# Binder notes: covering a greasy, arginine-studded helix on a *Bartonella* cyclic nucleotide-binding domain protein

The target is a cyclic nucleotide-binding domain-containing protein from *Bartonella*; the chain used here may be one domain of it. Everything below, from the structures to the binding outcomes, was computed, and nothing was measured.

Target sequence: MAITDDIALLKKFDFFSKMTTEQLRLLIFGAERKEFAAGEIIFKEGDPAESAYVVLSGTVNLYRQNHPDQPIDIVNKNALLNELALITEVSRPFTAIVQTHSTALKIDRSVFLRLINEFPEITQNIYDYVSERIRELASNINHLQDVQQD

The site poses a mixed chemical problem. Much of it is the target's long C-terminal helix, where nonpolar residues (V130, I134, L137, I141, L144) alternate with polar and charged ones (D128, R133, R135, Q145, Q148). To one side lies a second greasy patch around I87, L113, I116 and I126. To the other lie the loop residues R64, H67, Q70 and P93. A binder has to cover the nonpolar surface without leaving the charges and hydrogen-bonding groups unanswered.

The starting binder was a 92-residue minibinder. Its helix 1 ran along the target's long helix, helices 2 and 3 added contacts beside it, and a C-terminal loop reached the second patch.

Starting binder sequence: SKEEKEELSKAKIKFLVEQDLLLGVYLANQLDPEFAKKVEKAFEKLLKLVEKNDKKKIKDFLENEIKSFDFSKISSSKKYSYSNFGFKIPKD

Predicted starting complex, target first:
């Protein structure tokens, strides 16, 4: 079923991977499936971020205002955009523009916060995620310095 | 060209550090505002090293300073739930 495929996809992301199947099912139930035509802007750098996006299909270019002619990254299926928006008030850190017709799952912060209220143990998963992300920063930077990523 | 790839790589690194600065300071502040100040100062120093593109100093600073921070002390108790993230609690 489509929801089972979405659960499997979300489990691939470290941010969601320790959540139970039941927790993920509730999250997906509250999420909104979005469709974007080529050239559409999903969000603009600097705008308030109140949701994260999971790319389900297609290709999305990510731009910074100080590098407007060249995307800082290009993402496709299996990309999680702006997961920080689920846990805190942040601005969009880049502009996301759809390169090819794309679909995405939009997860609102309000939906995620209600899930945390029901399952407070998710908070520890988030702190573990942050700790690991910061410990991996050195490896990620070395990767960018030695080998360009697509 | 090599110069273009180097500048793109630097831009990606700067972006990654800026993201982790925001995340690290936010979550450190949930534990202890003095810890948050230490995290912020460390990441600000890292950003300066990234601007200079000093690969050895970047690597050393990450290993000696950044990697030592531990955010995993927070228990999964209710007092550390979504209200600890510093934003409004949505109505049910």
């Amino acid at each position: 079923m489509a929801i089972t495929d979405d659960i499997a996809l979300l489990k691939k992301f470290d941010f969601f991977s320790k959540m139970t199947t039941e927790q993920l099912r509730l999250l997906i139930f509250g999420a909104e499936r979005k469709e974007f035509a080529a050239g559409e802007i999903i969000f603009k750098e600097g705008d308030p971020a109140e949701s994260a996006y999971v790319v389900l299909s297609g290709t999305v270019n990510l731009y910074r205002q100080n590098h407007p002619d060249q995307p800082i990254d290009i993402v496709n299926k299996n990309a999680l955009l702006n997961e920080l928006a689920l846990i805190t008030e942040v601005s969009r850190p880049f502009t996301a523009i759809v390169q090819t017709h794309s679909t995405a799952l939009k997860i609102d912060r309000s939906v995620f916060l209600r899930l945390i209220n029901e399952f407070p143990e998710i908070t520890q998963n988030i702190y573990d995620y942050v700790s690991e992300r910061i410990r991996e920063l050195a490896s990620n930077i070395n990767h960018l310095q030695d080998v360009q990523q697509d | 060209s090599k110069e273009e790839k180097e500048e793109l790589s630097k831009a990606k690194i700067k972006f990654l550090v800026e993201q982790d600065l925001l995340l690290g300071v936010y979550l450190a502040n949930q534990l202890d505002p003095e810890f948050a100040k230490k995290v912020e100062k460390a990441f600000e120093k890292l950003l300066k090293l990234v601007e200079k593109n000093d690969k050895k100093k970047i690597k050393d600073f990450l290993e000696n300073e950044i990697k030592s921070f531990d955010f995993s002390k927070i228990s999964s108790s209710k007092k550390y739930s979504y209200s600890n993230f510093g934003f409004k609690i949505p109505k049910d």

## 1. D20F/Q30S/K55V

The binder bearing D20F/Q30S/K55V was predicted to stick to the target far worse than the current lead, which stayed unchanged. In the lead, D20 on helix 1 formed a salt bridge with the target's R133 and also lay against L137. Q30, further along that helix, only grazed Y127, while K55 on helix 3 rested on Q145. The mutant could not be placed reliably, so it had no new contacts to read. Phenylalanine cannot replace aspartate's negative charge beside R133, a plausible part of the loss, though the three replacements were not separated.

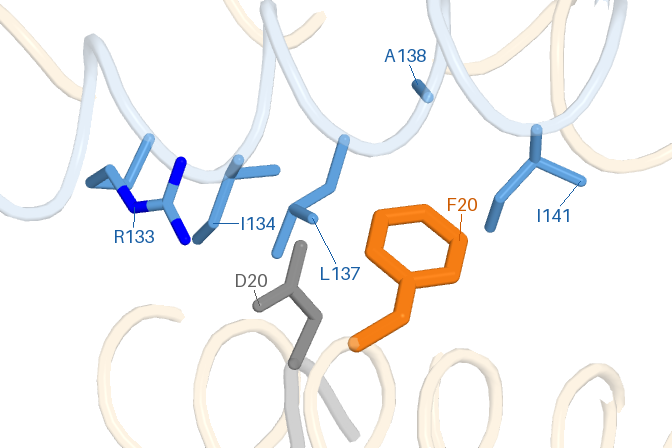
D20F on the binder, with the old side chain in gray, the new one in orange and the target's R133, I134, L137, A138 and I141 in blue. Only one of the repeated predictions is pictured each time, with dashes for its possible hydrogen bonds; some don't hold up in repeat predictions, and the text doesn't count them.

## 2. K55S/D70S/F87E

Mutant K55S/D70S/F87E; predicted target binding strongly diminished, and the lead was kept. Before the change, K55 lay on the target's Q145, D70 in the C-terminal loop made slight contact with S131, and F87, near the end of that loop, sat against I87 and L113. The model gave no dependable placement afterward. F87E put a negative charge where an aromatic ring had met two nonpolar residues, which probably hurt, but the other two replacements may have contributed.

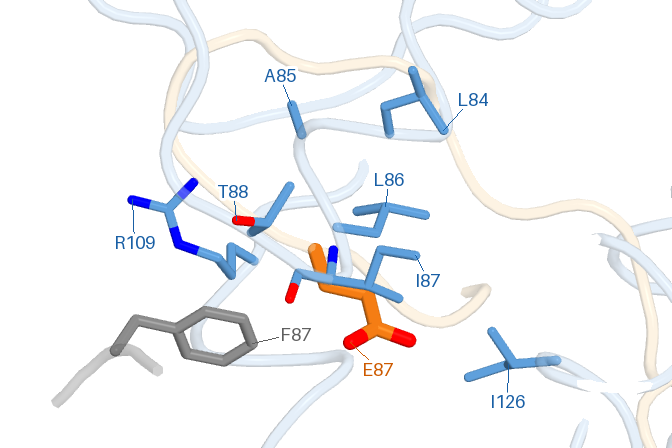
F87E laid onto the earlier design's pose, near the target's L84, A85, L86, I87, T88, R109 and I126.

## 3. E18N/I66Y/I74Y

Applied to the current lead, E18N/I66Y/I74Y was predicted to disfavor binding by a large margin, so it was not adopted. E18 on helix 1 had paired its negative charge with the target's R64. I66 on helix 3 had lightly touched I134 and L137, and I74 in the loop had no lasting contact. No trustworthy pose emerged for the mutant. Asparagine is neutral and could not have kept the charge pair with R64; whether that or the two added tyrosines mattered more is unknown.

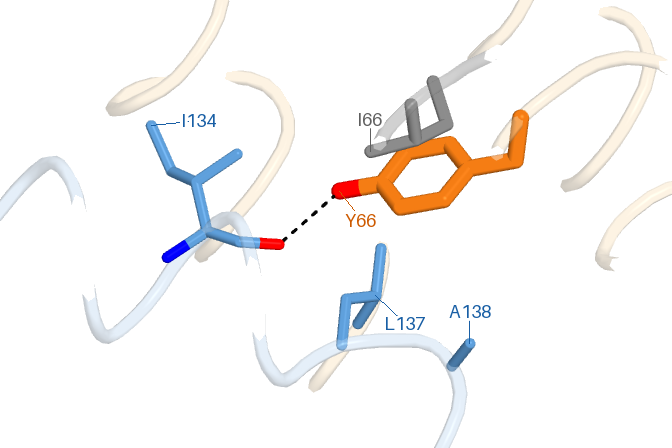
I66Y on binder helix 3, with the target's I134, L137 and A138.

## 4. L8F/S9I

Carrying L8F/S9I, the binder was predicted to be a stronger binder than the current lead, and it became the new lead. Both positions lie near the start of helix 1. L8 had rested on the target's Q70; F8 covered H67, Q70 and I72. S9 had used its side chain to hydrogen-bond to the backbone of L144; I9 gave that up and lay against L144 and Q148. Elsewhere, the backbone of E6 gained a hydrogen bond to Q148, L27 reached I87 and F71 reached Y127, while A11 lost H67. The likely reason is the larger nonpolar surface at the two positions, which were not tested apart.

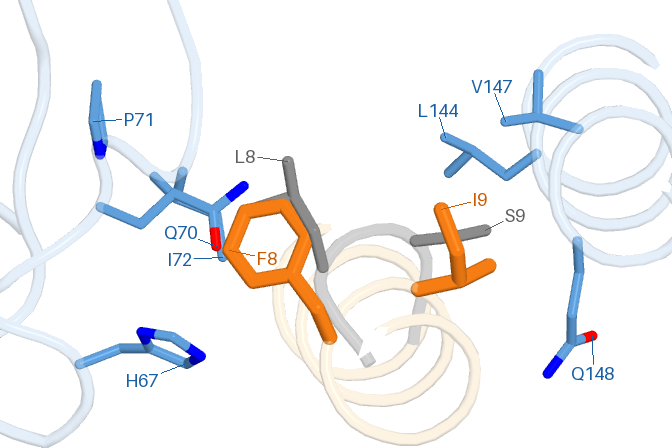
L8F and S9I on the binder, with the target's H67, Q70, P71, I72, L144, V147 and Q148.

## 5. K55D/Y80F

Predicted binding of the target after K55D/Y80F deteriorated, and the lead was retained. At position 55 on helix 3, aspartate still touched the target's Q145 and even gained a hydrogen bond to it. In the loop, F80 kept Y80's contact with T123 but had no hydroxyl. Elsewhere, the E6 backbone lost its hydrogen bond to Q148 and I89 lost L113, while F71 gained S131. With both local contacts preserved, the interface does not clearly explain the drop.

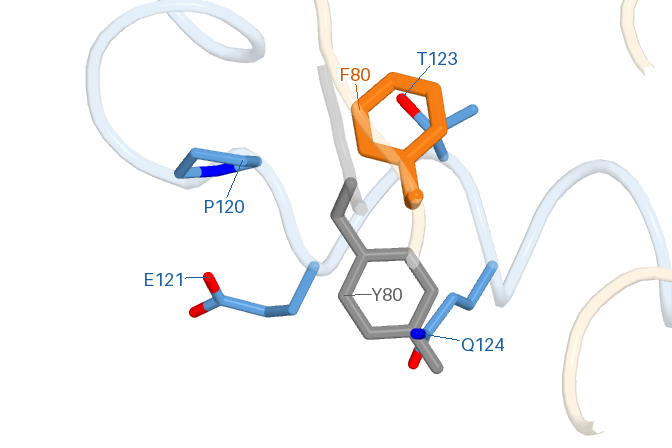
Y80F in the binder's loop, with the target's P120, E121, T123 and Q124.

## 6. D20Y/K59E

With D20Y/K59E introduced into the binder, binding to the target was predicted to weaken greatly, and the lead did not change. D20 had held its salt bridge with the target's R133 and its contact with L137; K59 on helix 3 had merely brushed N142. No reliable pose was found for the mutant. As with phenylalanine earlier, tyrosine removed the negative charge facing R133, a plausible cost. K59E also reversed a charge, so the blame cannot be assigned.

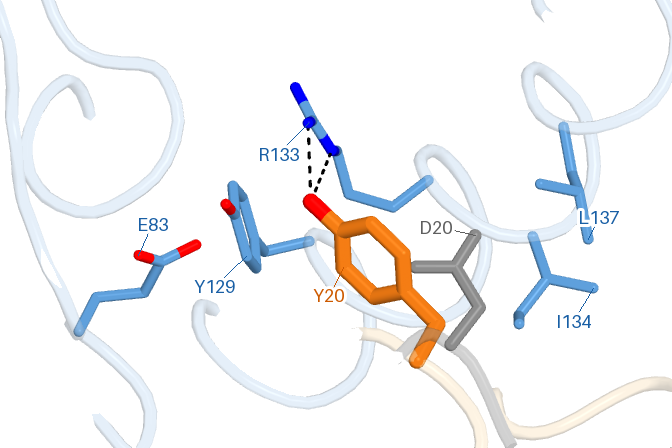
D20Y on binder helix 1, with the target's E83, Y129, R133, I134 and L137.

## 7. F8H/F71I/S72T

The binder bearing F8H/F71I/S72T was predicted to stick to the target far worse than the current lead and was set aside. H8 hydrogen-bonded to the target's Q70 but lost F8's contacts with H67 and I72. In the loop, F71 had covered Y127, V130 and I134, with a backbone hydrogen bond to S131; I71 kept only I134. S72 had hydrogen-bonded to Q124 and S131 through its backbone and to D128 and S131 through its side chain; T72 merely touched R135. Lost aromatic surface and lost hydrogen bonds together probably account for much of the fall.

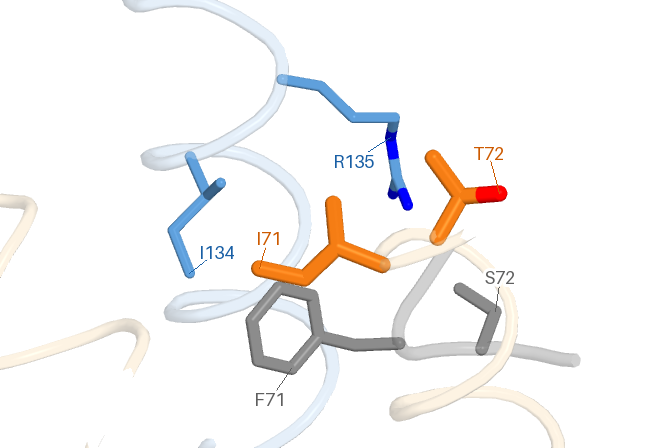
S72T and F71I, with the old binder laid onto the new pose, beside the target's I134 and R135.

## 8. V17S/Y26H

Mutant V17S/Y26H; predicted target binding greatly diminished, leaving the lead in place. Both residues are on helix 1. V17 had only skimmed the target's I141, whereas Y26 had sat against I87 and T88. The mutant had no pose firm enough to interpret. Both replacements were more polar than the residues they displaced, but the old contacts alone do not explain so large a loss, nor do they show which change caused it.

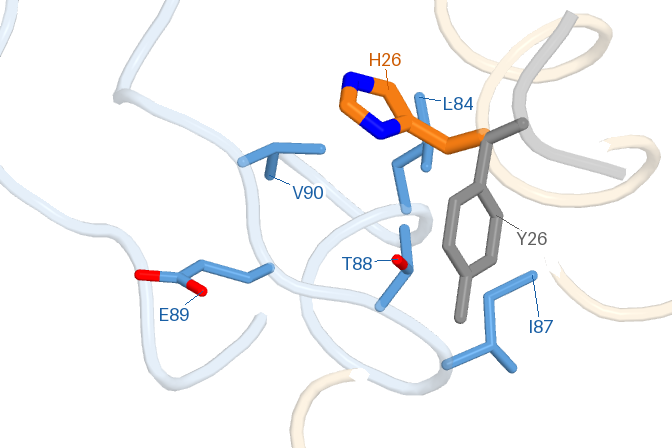
Y26H on binder helix 1, with the target's L84, I87, T88, E89 and V90.

## 9. K12N/Q30R/K55D

Applied to the current lead, K12N/Q30R/K55D was predicted to disfavor binding strongly, and it was dropped. N12 on helix 1 kept K12's side-chain hydrogen bond to the backbone of the target's I72 but lost L144. R30 gained contact with I116 and a hydrogen bond to N117, where Q30 had hardly met Y127. D55 gave up Q145 for faint touches on I141 and N142. The whole binder also shifted, bringing D20 close to the target's E83 and costing F43 its contact with L137. Repulsion between those two negative charges may have contributed.

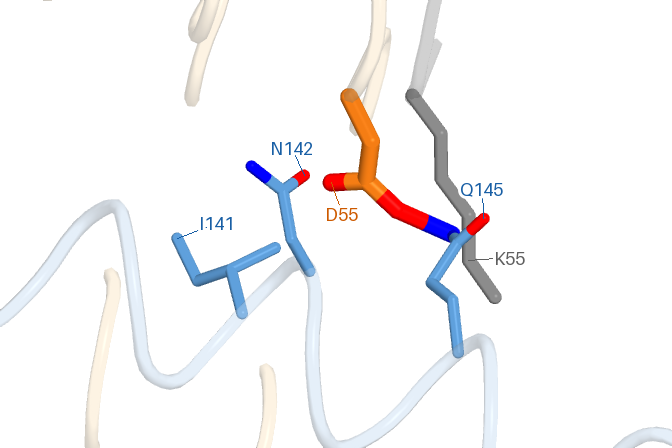
K55D, with the old binder laid onto the new pose, near the target's I141, N142 and Q145.

## 10. F8L/Q30M/I66D

Carrying F8L/Q30M/I66D, the binder was predicted to be a much weaker binder than the current lead, which remained in use. F8 had covered the target's H67, Q70 and I72; leucine, the original residue there, is smaller and not aromatic. Q30 had barely met Y127, and I66 had lightly touched I134. The mutant yielded no pose worth reading. A negative charge at position 66, close to nonpolar I134, is a plausible problem, but the loss of the F8 ring could have mattered as well.

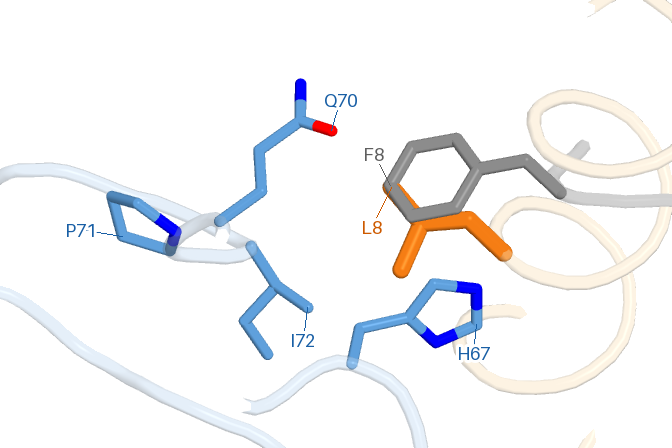
F8L on binder helix 1, with the target's H67, Q70, P71 and I72.

## 11. K55R/Y82A/F85W

Predicted binding of the target after K55R/Y82A/F85W improved, and this mutant became the lead. R55 kept the contact with the target's Q145, added Q149, and placed a side-chain hydrogen bond on the backbone of Q145. A82 kept I116 but lost Y82's contact and hydrogen bond with N117. W85 held F85's neighbors T123, I126 and Y127, added I87 and I116, and hydrogen-bonded to Y127. Tryptophan's larger aromatic surface probably suited this greasy patch, although its share of the gain was not isolated.

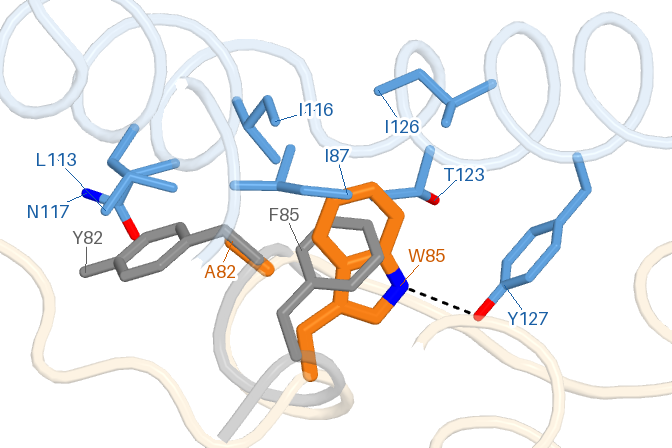
F85W and Y82A in the binder's loop, with the target's I87, L113, I116, N117, T123, I126 and Y127.

## 12. D20F/L23P

With D20F/L23P introduced into the binder, binding to the target was predicted to weaken, so the lead stood. F20 still touched the target's R133 and L137, but the salt bridge with R133 was gone. One turn along helix 1, P23 kept L84 and lost V130 and R133. L27 also lost I126 and its backbone hydrogen bond to Y127, while I58 gained Q145 and D70 a hydrogen bond to S131. The missing charge pair is one likely cost; proline, which fits poorly within a helix, is another.

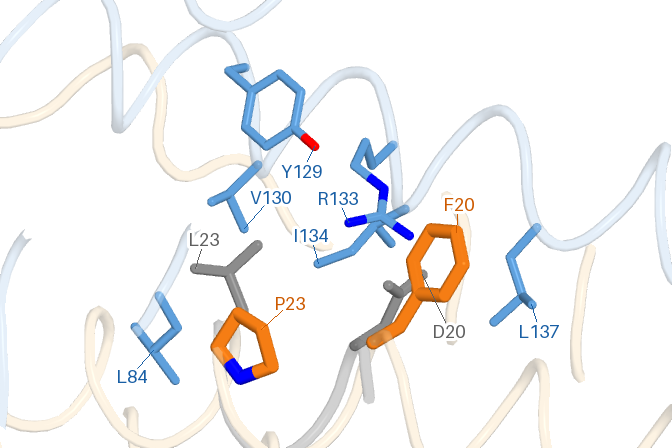
D20F and L23P on binder helix 1, with the target's L84, Y129, V130, R133, I134 and L137.

## 13. F8W/I58V/S72P

The binder bearing F8W/I58V/S72P was predicted to stick to the target far worse than the current lead and was not carried forward. W8 kept the target's Q70 and I72 but lost P71. V58 on helix 3 settled on Q145, which I58 had only grazed. S72 had offered hydrogen bonds from both backbone and side chain to a cluster including Q124, Y127, D128 and S131; P72 had no steady contact at all. Proline has no hydroxyl to replace serine's, a probable part of the loss.

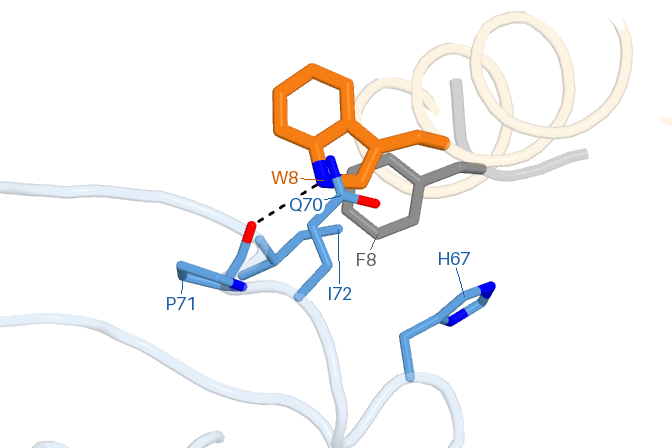
F8W on binder helix 1, with the target's H67, Q70, P71 and I72.

## 14. K5E/S81G

Mutant K5E/S81G; predicted target binding preserved, at about the lead's level, and the lead was not replaced. K5, near the start of helix 1, had used its side chain to hydrogen-bond to the backbone of the target's V147 and had lain against that residue; E5 made no steady contact. In the loop, G81 brushed P120 and T123 just as S81 had. The backbone hydrogen bonds from E6 to Q148 and from L27 to Y127 also disappeared. The K5 contact therefore seems to have contributed little.

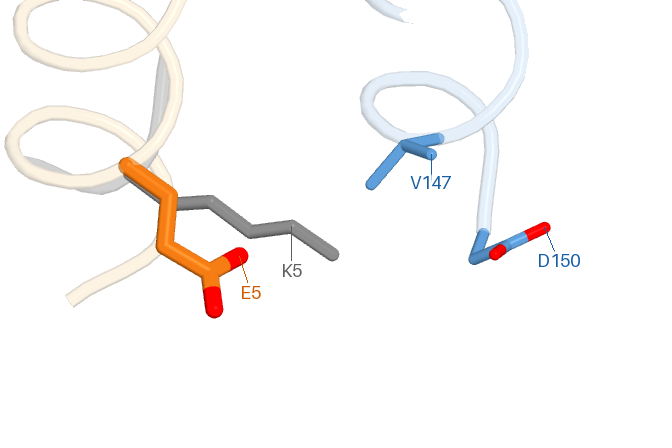
K5E at the start of binder helix 1, with the target's V147 and D150.

## 15. Y26S/L27V/Y80Q

Applied to the current lead, Y26S/L27V/Y80Q was predicted to be about binding-neutral, and the lead was kept. S26 touched only the target's T88, where Y26 had also met L84 and I87. V27 retained Y127 and V130 but lost I87, I126 and a backbone hydrogen bond to Y127. Q80 exchanged contacts with P120, E121 and Q124 for one with Y127. F15 gained P93 and A82 gained N117, which may have offset some of the losses.

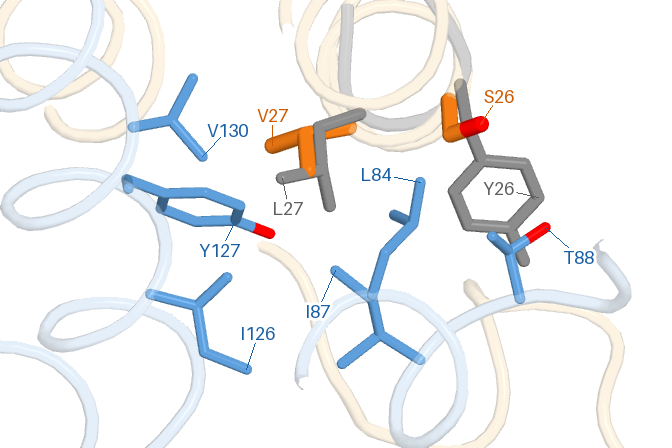
L27V and Y26S on binder helix 1, with the target's L84, I87, T88, I126, Y127 and V130.

## 16. A11E/L27V

Carrying A11E/L27V, the binder was predicted to be a stronger binder than the current lead, and it took over as lead. E11 on helix 1 lay against the target's H67, which A11 had scarcely reached. V27 again kept Y127 and V130 while losing I87, I126 and the backbone hydrogen bond. F15 gained P93, the Y26 side chain hydrogen-bonded to the backbone of I87, and the K79 backbone to T123; S72 lost its hydrogen bonds to S131. Glutamate's longer side chain probably helped at position 11, but the pair was not split.

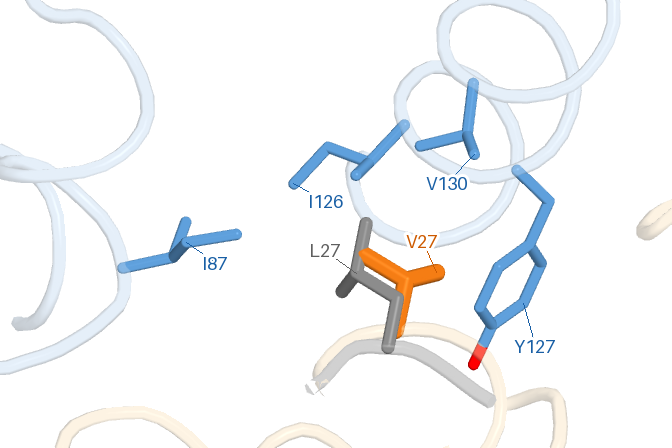
L27V on binder helix 1, with the target's I87, I126, Y127 and V130.

## 17. G24A/S72H

Predicted binding of the target after G24A/S72H deteriorated, and the lead was left as it was. A24 on helix 1 made only faint contact with the target's V130 and I134, little different from G24. H72 kept S72's hydrogen bond to D128 and added one from its backbone to S131. Further away, F15 lost P93 and the K79 backbone lost hydrogen bonds to T123 and Y127, while S75 gained one to Q124. These mixed changes do not settle why binding fell.

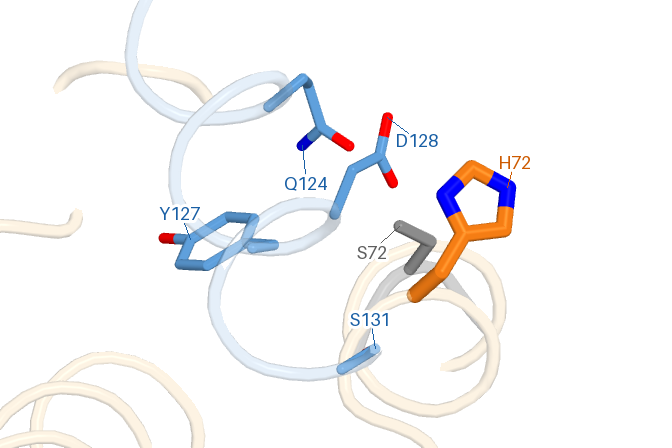
S72H in the binder's loop, with the target's Q124, Y127, D128 and S131.

## The overall best

The best design was the A11E/L27V mutant, which also carried L8F/S9I and K55R/Y82A/F85W. It was predicted to bind far better than the starting binder.

Final binder sequence: SKEEKEEFIKEKIKFLVEQDLLLGVYVANQLDPEFAKKVEKAFEKLLKLVEKNDRKKIKDFLENEIKSFDFSKISSSKKYSASNWGFKIPKD

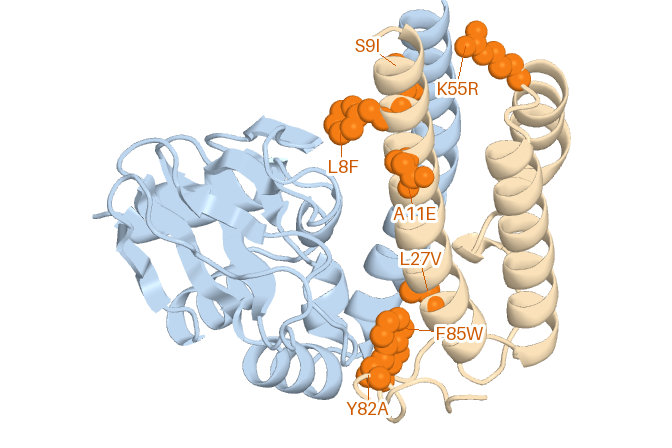
The whole final complex, with the target in pale blue, the binder in pale orange and the side chains that differ from the start as orange spheres.

## What this target wants from a binder

The predictions favor a nonpolar, partly aromatic helix 1. Phenylalanine at position 8 covers the target's H67 and Q70, and isoleucine at 9 meets L144, V147 and Q148. Histidine, leucine and tryptophan at 8 all appeared in losing mutants, always with other changes. F15 covers I72, P93 and F94, and valine is sufficient at 27, against Y127 and V130.

Charge matters at position 20, where aspartate pairs with the target's R133. Each aromatic replacement there came with a predicted loss, even when the contacts with R133 and L137 survived. K12 reaches the backbone of I72, and glutamate at 11 is favored beside H67.

In the loop, the predictions favor tryptophan at 85 over the I87, I116 and I126 patch, phenylalanine at 71 against Y127, V130 and I134, and an aromatic rather than an acid at 87. Serine at 72 is the safest choice near D128: threonine, proline and histidine all came with losses, though never alone. On helix 3, arginine at 55 suits Q145 and Q149, while valine, serine and aspartate there appeared only in weaker mutants.

Positions 5 and 81 look tolerant. Position 26 is uncertain, since serine was tolerated in one combination and histidine accompanied a large loss in another. The main things to avoid are removing the negative charge facing R133, placing acids against the greasy patches, and putting proline in helix 1 or at position 72. Because most replacements were tested together, these preferences are best rechecked one at a time.